Substitutions in a minibinder against a Rhizoclosmatium globosum MSP domain-containing protein

The target was an MSP domain-containing protein from Rhizoclosmatium globosum, or possibly one domain of it.

Target sequence: MTVNESITAPGYSPVTVDKAEIIYSSTAETQSFVIENTSNTMVFFKVQTTAADSYAVVPNMAFLVPKQSQNVHVTRAKQSGQPSSLRVGTIIVSDGSAADMDSVLIQWAEAKAALKARDGKDGEDSVDIKTSAPMMYIHRINVGENKSFNWFGKKG

Starting minibinder, 91 residues: MKYYLDSAFLAFIGGAYSTDSDEDDGWKSPSAKKNPEARKIYLELLDEYIERLESFISSTKDRKRKKRLKRILKEAKKLKKALEEKFKKEE

Folding the sequences together gives this model.
Amino acid sequence: MTVNESITAPGYSPVTVDKAEIIYSSTAETQSFVIENTSNTMVFFKVQTTAADSYAVVPNMAFLVPKQSQNVHVTRAKQSGQPSSLRVGTIIVSDGSAADMDSVLIQWAEAKAALKARDGKDGEDSVDIKTSAPMMYIHRINVGENKSFNWFGKKG
Amino acid sequence: MKYYLDSAFLAFIGGAYSTDSDEDDGWKSPSAKKNPEARKIYLELLDEYIERLESFISSTKDRKRKKRLKRILKEAKKLKKALEEKFKKEE
């Protein structure tokens, strides 16, 4: 699978993320990906990870106006011993929300809570997820370390 | 679009400089914090944003909005200076 589709509501995400994978060869290396708002709405995104001590992300959050792209730089801060991932979470926000960060954070929290309720309720749920809270679209980027190296087991 | 530019800048600055915070499910928004390469990239992007903001202020006709943007520019320049000093000390 080379297309980076949203894990949530596949096919409906207002953004594209141009990489599904980032591979590092050293601890001081910076890679990047591009997020593009392909919609006619304003969006807000955050880049998140459970391995935050291993990475620095610039910018780690931002608004995108319709059709805007943003290069996001990901620098490995220290070598992790294990694979990890980044999540690019995106919500659609109203134009007025961009002037009021408190409003955006409330919408973010509502979207996150709705996502957790769906997962905690057994995935097939009876909750009508279309009506009560904004959708959070999640694109995963898998992050690995280059161990392909010059080891002798490799053919071809 | 001027309001969007203000908010994008503030989120960019806040996120990139802030310490990581725990969210309920253990996912955090990693910052440029102590990584030398990321600090360099952050300062470069901050310079670019300051230049864009200066250009935007120049072309803004609404006096109230222009004044607000100039205040944001002042804060951005203060932040840049403070970060440069901090990063030098930590070298």

All structures and binding effects described here were predicted by computation, and none was measured experimentally.

The first variant combined E23→F and Y42→F in the binder. E23, in a loop, had only grazed target K112, while Y42, in the second helix, had rested on target V58. The modelled interaction became much weaker, and the starting design remained the running best. The variant could not be placed reliably on the target, so no contacts explained the loss, and neither substitution could be singled out.

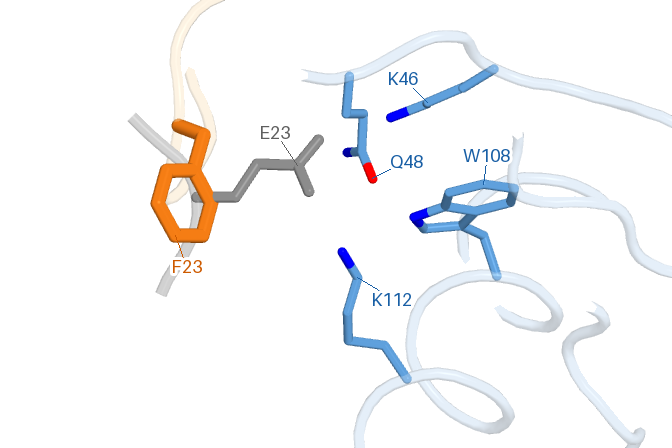
Binder E23→F laid onto the earlier pose near target K46, Q48, W108 and K112, with the old side chain gray, the new one orange and target residues blue. In every panel, a dashed line is a polar contact in that particular model; the discussion ignores those that don't recur across predictions.

S29→Y replaced a binder loop serine that had touched target N60 and hydrogen-bonded to it through the backbone. Predicted binding weakened, and the substitution was dropped. No dependable pose emerged, leaving only the inference that a rigid aromatic ring suited this polar spot poorly.

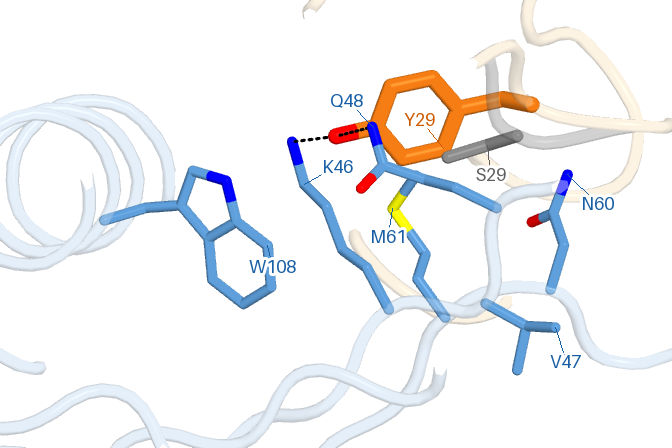
Binder S29→Y beside target K46, Q48, N60 and M61.

Further along the binder loop, S31→I changed a serine lying at the fringe of target Y55, A56, V57 and N60. This made the modelled interaction far weaker. The binder's placement became uncertain, perhaps because a branched side chain needed more room than the loop had here.

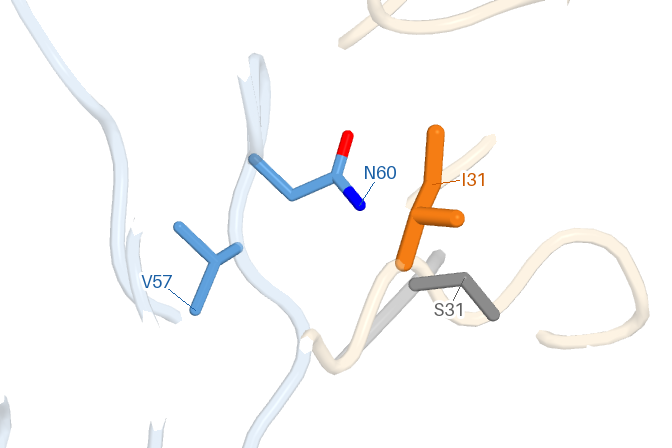
Binder S31→I with target V57 and N60.

The next variant paired K28→Q with E37→L. Binder K28 had shared a backbone hydrogen bond with target T49 and leaned on target A52, and E37, in the second helix, had lain against target T75. The computed interaction was weaker, so neither was kept. Both new residues preserved those contacts, but binder Y4 lost target M42 and D95, while binder Y3 reached target V65 and binder S29 bonded to the backbone of target V47. The local contacts did not explain the decline.

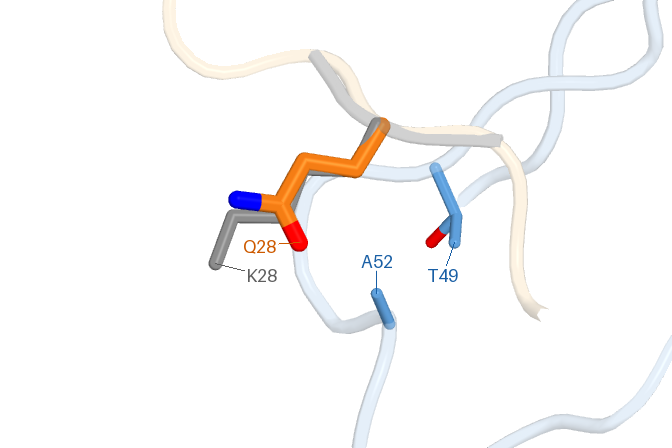
Binder K28→Q next to target T49 and A52.

L5→Q and S29→R were then tried together. Binder L5, in the opening loop, had made no lasting target contact, and S29 had engaged target N60. The modelled interaction grew stronger, and this variant became the running best. Q5 also lacked a steady partner, whereas R29 lay along target K46, N60 and M61 and hydrogen-bonded to N60. That put like charges close together, but binder D20 gained a salt bridge to target K46 and a hydrogen bond to target Q48, possibly offsetting the repulsion. Arginine's reach and polar tip made it the likelier contributor, although it was never tested alone.

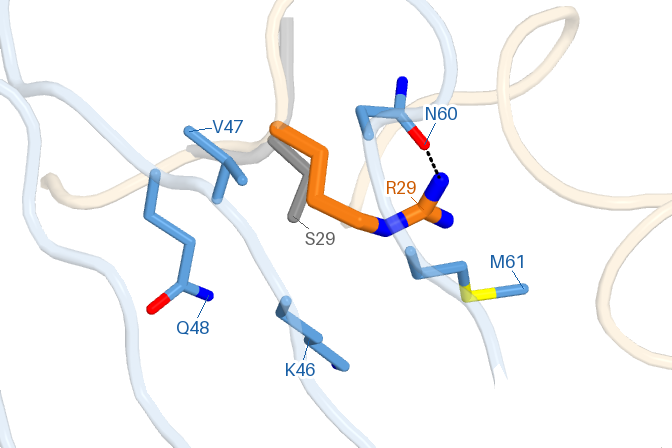
Binder S29→R among target K46, Q48, N60 and M61.

On that background came R29→Y with Y42→F, changing the binder residues that had met target K46, N60 and M61 and target V58, respectively. The pair weakened the predicted interaction and was set aside. F42 still touched target V58, but Y29 retained only target K46, and binder D20 lost its salt bridge and hydrogen bond. Disruption of this polar network was a plausible cause, consistent with the earlier tyrosine at position 29, though a cost from Y42→F could not be excluded.

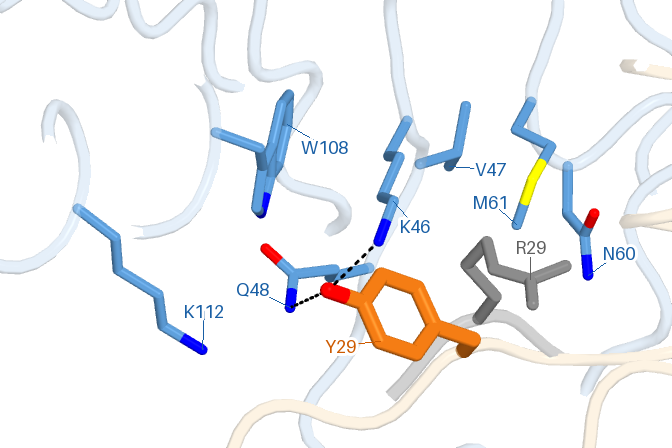
Binder R29→Y with target residues including K46, Q48, N60 and M61.

E23→V removed a binder glutamate that, in the running best, had formed salt bridges with target K46 and K112 and hydrogen bonds with target Q48 and W108. Modelled binding was essentially unchanged, and E23 was retained. Valine found no steady partner, but binder D25 gained a salt bridge to target K116. The loop's other acidic residues may have compensated, which also suggested that losing this charge was not enough to explain the first variant.

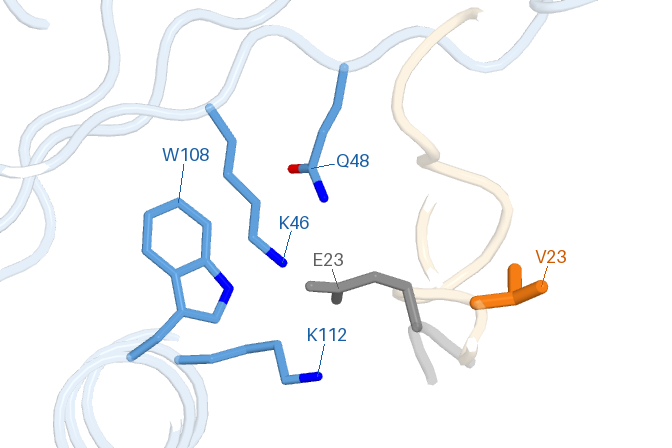
Binder E23→V near target K46, Q48, W108 and K112.

In the binder's second helix, A38→S altered an alanine that had lightly brushed target A56, V58 and T75. The predicted interaction came out weaker. Serine made a hydrogen bond to target T75, but binder I41 lost target T30 and binder Y4 lost target M42. The new bond may not have repaid the cost of taking a hydroxyl out of water.

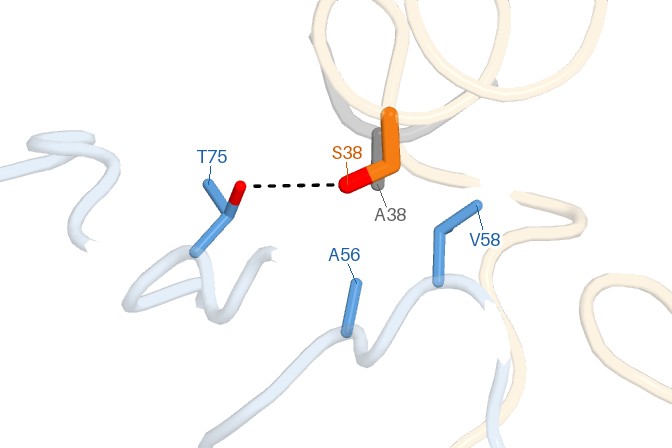
Binder A38→S beside target A56, V58 and T75.

Another variant joined S7→Q to I41→F. S7, in the binder's first helix, had touched target F63 and A98 and bonded to the latter's backbone. I41, in the second, had sat against target T30, V58 and H73. A large drop in predicted binding followed. The model gave no trustworthy arrangement of the complex. Both side chains had grown, so crowding was possible at either site.

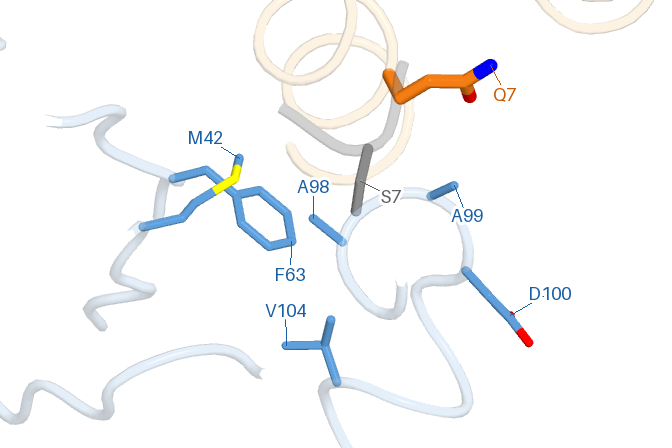
Binder S7→Q with target M42, F63, A98 and D100.

K28→R and R68→E changed the binder lysine whose backbone bonded to target T49 and a third-helix arginine with no regular target contact. The modelled interaction held about level, and the running best stood. R28 kept the backbone bond, as expected of a contact that did not use the side chain, and E68 engaged nothing consistently.

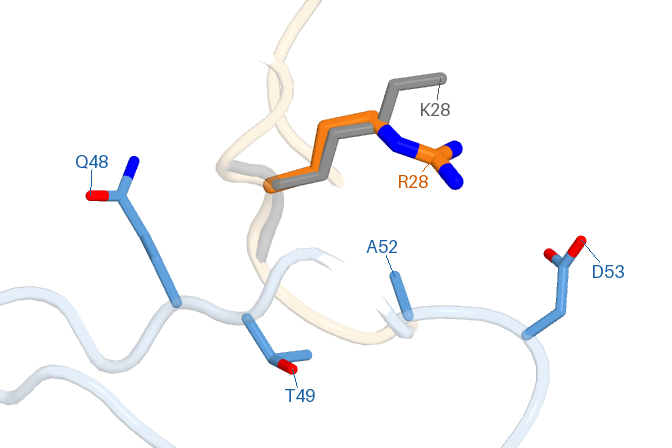
Binder K28→R near target Q48, T49, A52 and D53.

D20→K was paired with Y49→F. Binder D20 had held target K46 by a salt bridge and target Q48 by a hydrogen bond, while Y49, in the second helix, had no stable target partner. Computed binding became weaker. Neither new residue made steady contact, although binder D24 picked up target Q48 and W108 and binder D25 paired with target K116. Reversing a charge beside a lysine-rich patch was the likelier cause, but the two substitutions were not separated.

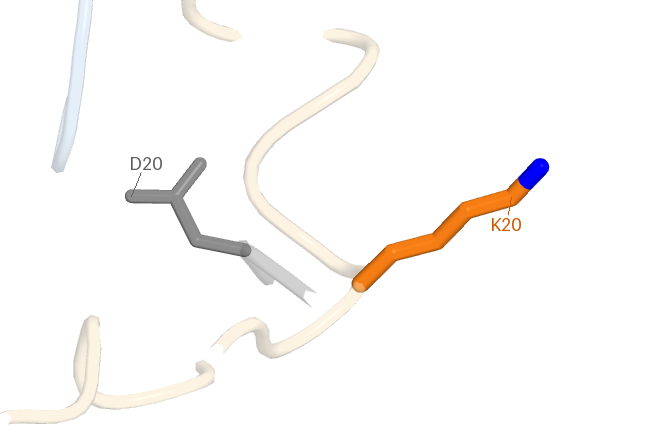
Binder D20→K, with the old binder laid onto the new pose and no target residue near enough to draw.

L45→N replaced a leucine in the binder's second helix that had rested on target P59. The modelled interaction weakened. Asparagine only skimmed target V58, P59, Q70 and H73, suggesting that a polar amide could not stand in for leucine on the nonpolar valine and proline surface.

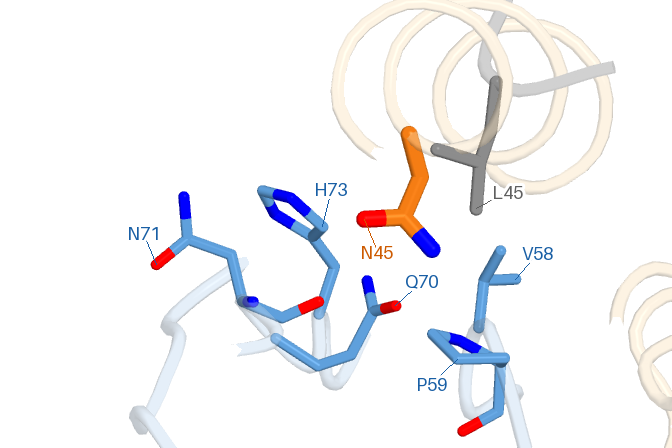
Binder L45→N with target V58, P59, Q70 and H73.

F12→A shortened a residue in the binder's first helix that had no persistent target contact in the running best. Predicted binding strengthened, and the substitution was carried forward alongside L5→Q and S29→R. A12 settled against target F63. Binder Y3 exchanged target A99 for M42, V65 and P66, while binder Y4 lost target M42 and binder S7 lost target F63. Removing a bulky ring probably let the helix and the preceding loop sit more comfortably on this hydrophobic patch.

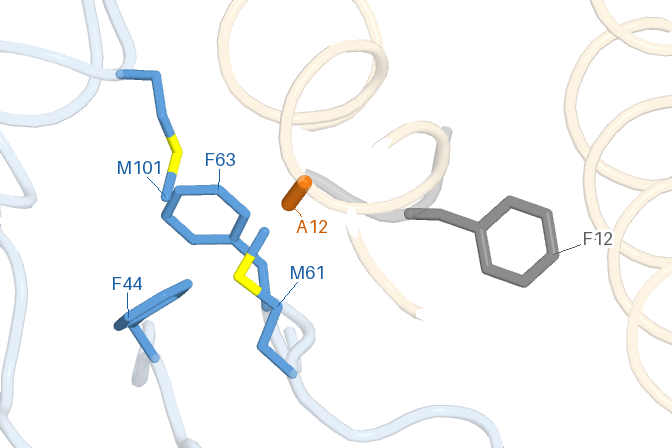
Binder F12→A among target F44, M61, F63 and M101.

In the same helix, G15→I added a side chain where glycine had made only glancing contact with target N60 and M61. The computed interaction was much weaker than that of the running best. Isoleucine scarcely reached target M61, and binder E23 lost its links to target K46, Q48 and W108, although binder D24 gained a salt bridge to target K112. Added bulk, or the loss of glycine's flexibility, may have displaced the acidic loop that followed.

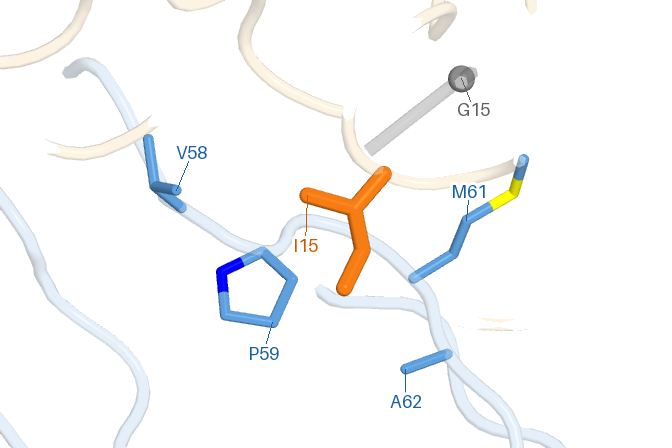
Binder G15→I near target V58, P59, M61 and A62, with the old binder laid onto the new pose.

K28→N was next combined with L45→Y. Binder K28 had contacted target T49 and A52, and L45 had covered target V58 and P59. The result was a weaker modelled interaction. N28 kept the backbone bond but lost target A52, and Y45 kept both of leucine's partners. Farther away, binder Y3 lost target M42, V65 and P66, which may have mattered, though neither substitution could be assigned that effect.

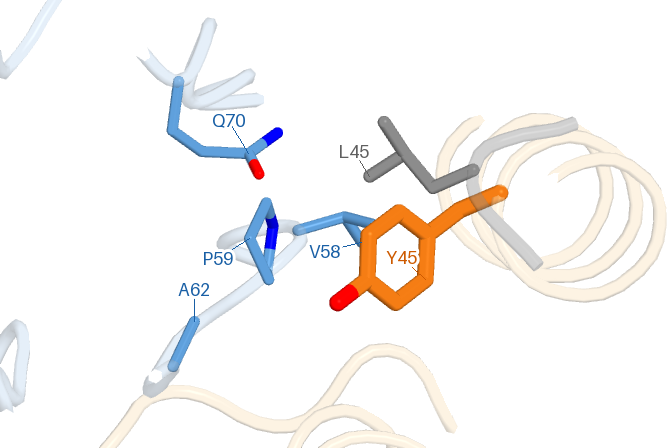
Binder L45→Y beside target V58, P59, A62 and Q70.

S31→Q lengthened the binder loop serine, which now lay just within reach of target Y55 and A56. Predicted binding fell sharply. Q31 touched target A52 and formed backbone hydrogen bonds with target A52 and Y55, but the binder shifted, its W27 reaching target S85 and L86 and its Y3 leaving target M42, V65 and P66. As with isoleucine, a larger residue here seemed incompatible with the original fit.

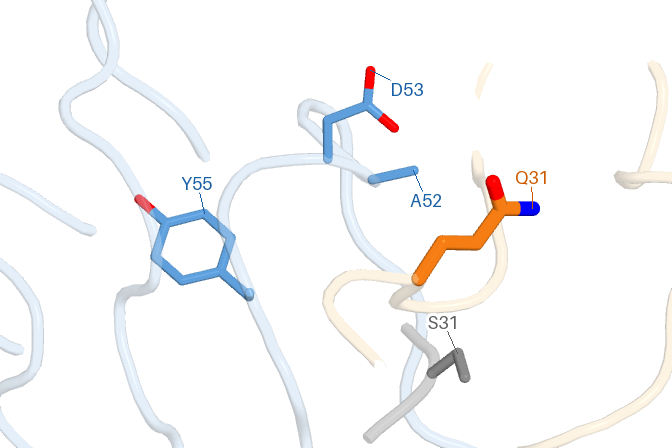
Binder S31→Q with target A52, D53 and Y55.

K28→N was also tried with E75→K. Binder K28 had met target T49 and A52, while E75, in the third helix, had no sustained target contact. There was no appreciable change in the modelled interaction, and neither was adopted. N28 preserved the backbone bond to target T49, again suggesting that the side chain mattered little, while binder L45 slipped off target V58.

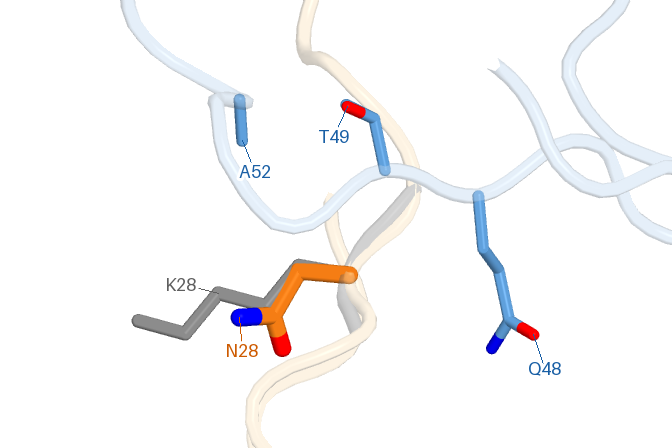
Binder K28→N next to target Q48, T49 and A52.

A8→L accompanied L45→Y in a further variant. A8, in the binder's first helix, had touched target F63 and D100, and L45 had lain on target V58 and P59. Computed binding stayed about the same, leaving the running best in place. L8 added target M101 and V104, but Y45 held only target P59, binder A11 lost target M101, and binder E37 approached the like-charged target E29. Gains and losses may have cancelled.

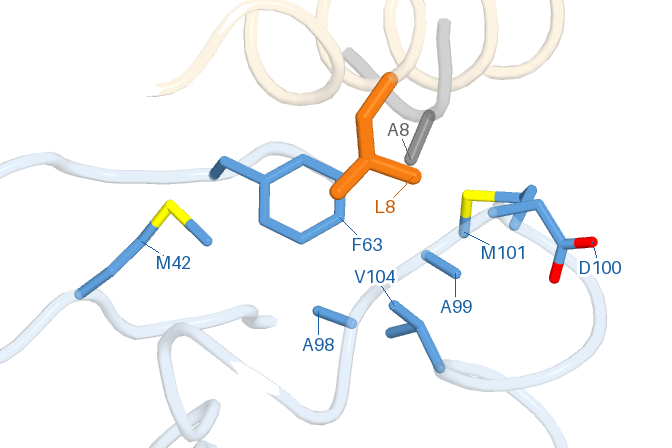
Binder A8→L among target F63, D100, M101 and V104.

The best design overall carried L5→Q, F12→A and S29→R. Its modelled interaction was much stronger than that of the starting design, and its interface was predicted with confidence.

Final sequence: MKYYQDSAFLAAIGGAYSTDSDEDDGWKRPSAKKNPEARKIYLELLDEYIERLESFISSTKDRKRKKRLKRILKEAKKLKKALEEKFKKEE

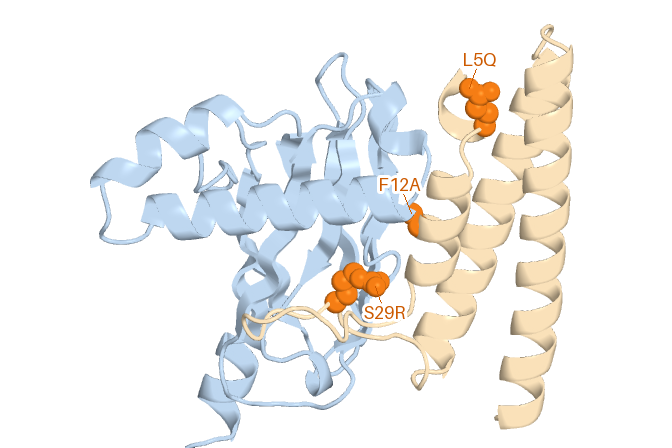
The whole final complex, with the target pale blue, the binder pale orange and the side chains that differ from the start shown as orange spheres.

The predictions favored a close, largely nonpolar fit around target M42, F63, V65 and M101, supplied by binder Y3, A8, F9, A11 and A12. Alanine was preferred to phenylalanine at binder position 12, and glycine to isoleucine at 15. Over target V58 and P59, they favored keeping the hydrophobic face formed by binder I41, Y42 and L45, with alanine at 38. Polar replacements at 38 or 45 weakened predicted binding, even when one added a hydrogen bond.

In the binder's long loop, the predictions favored acidic residues facing target K46 and K112, provided by D20, E23 and D25, although E23 alone was replaceable. Binder W27 and P30 lay against the region around target T49 but were never varied. Binder position 28 bonded through its backbone and appeared to tolerate arginine or asparagine, while the better designs had arginine at 29, reaching target N60 and M61. The binder changes to avoid, on these predictions, were tyrosine at 29, larger residues at 15 or 31, enlarging 7 and 41 together, and probably a positive charge at 20.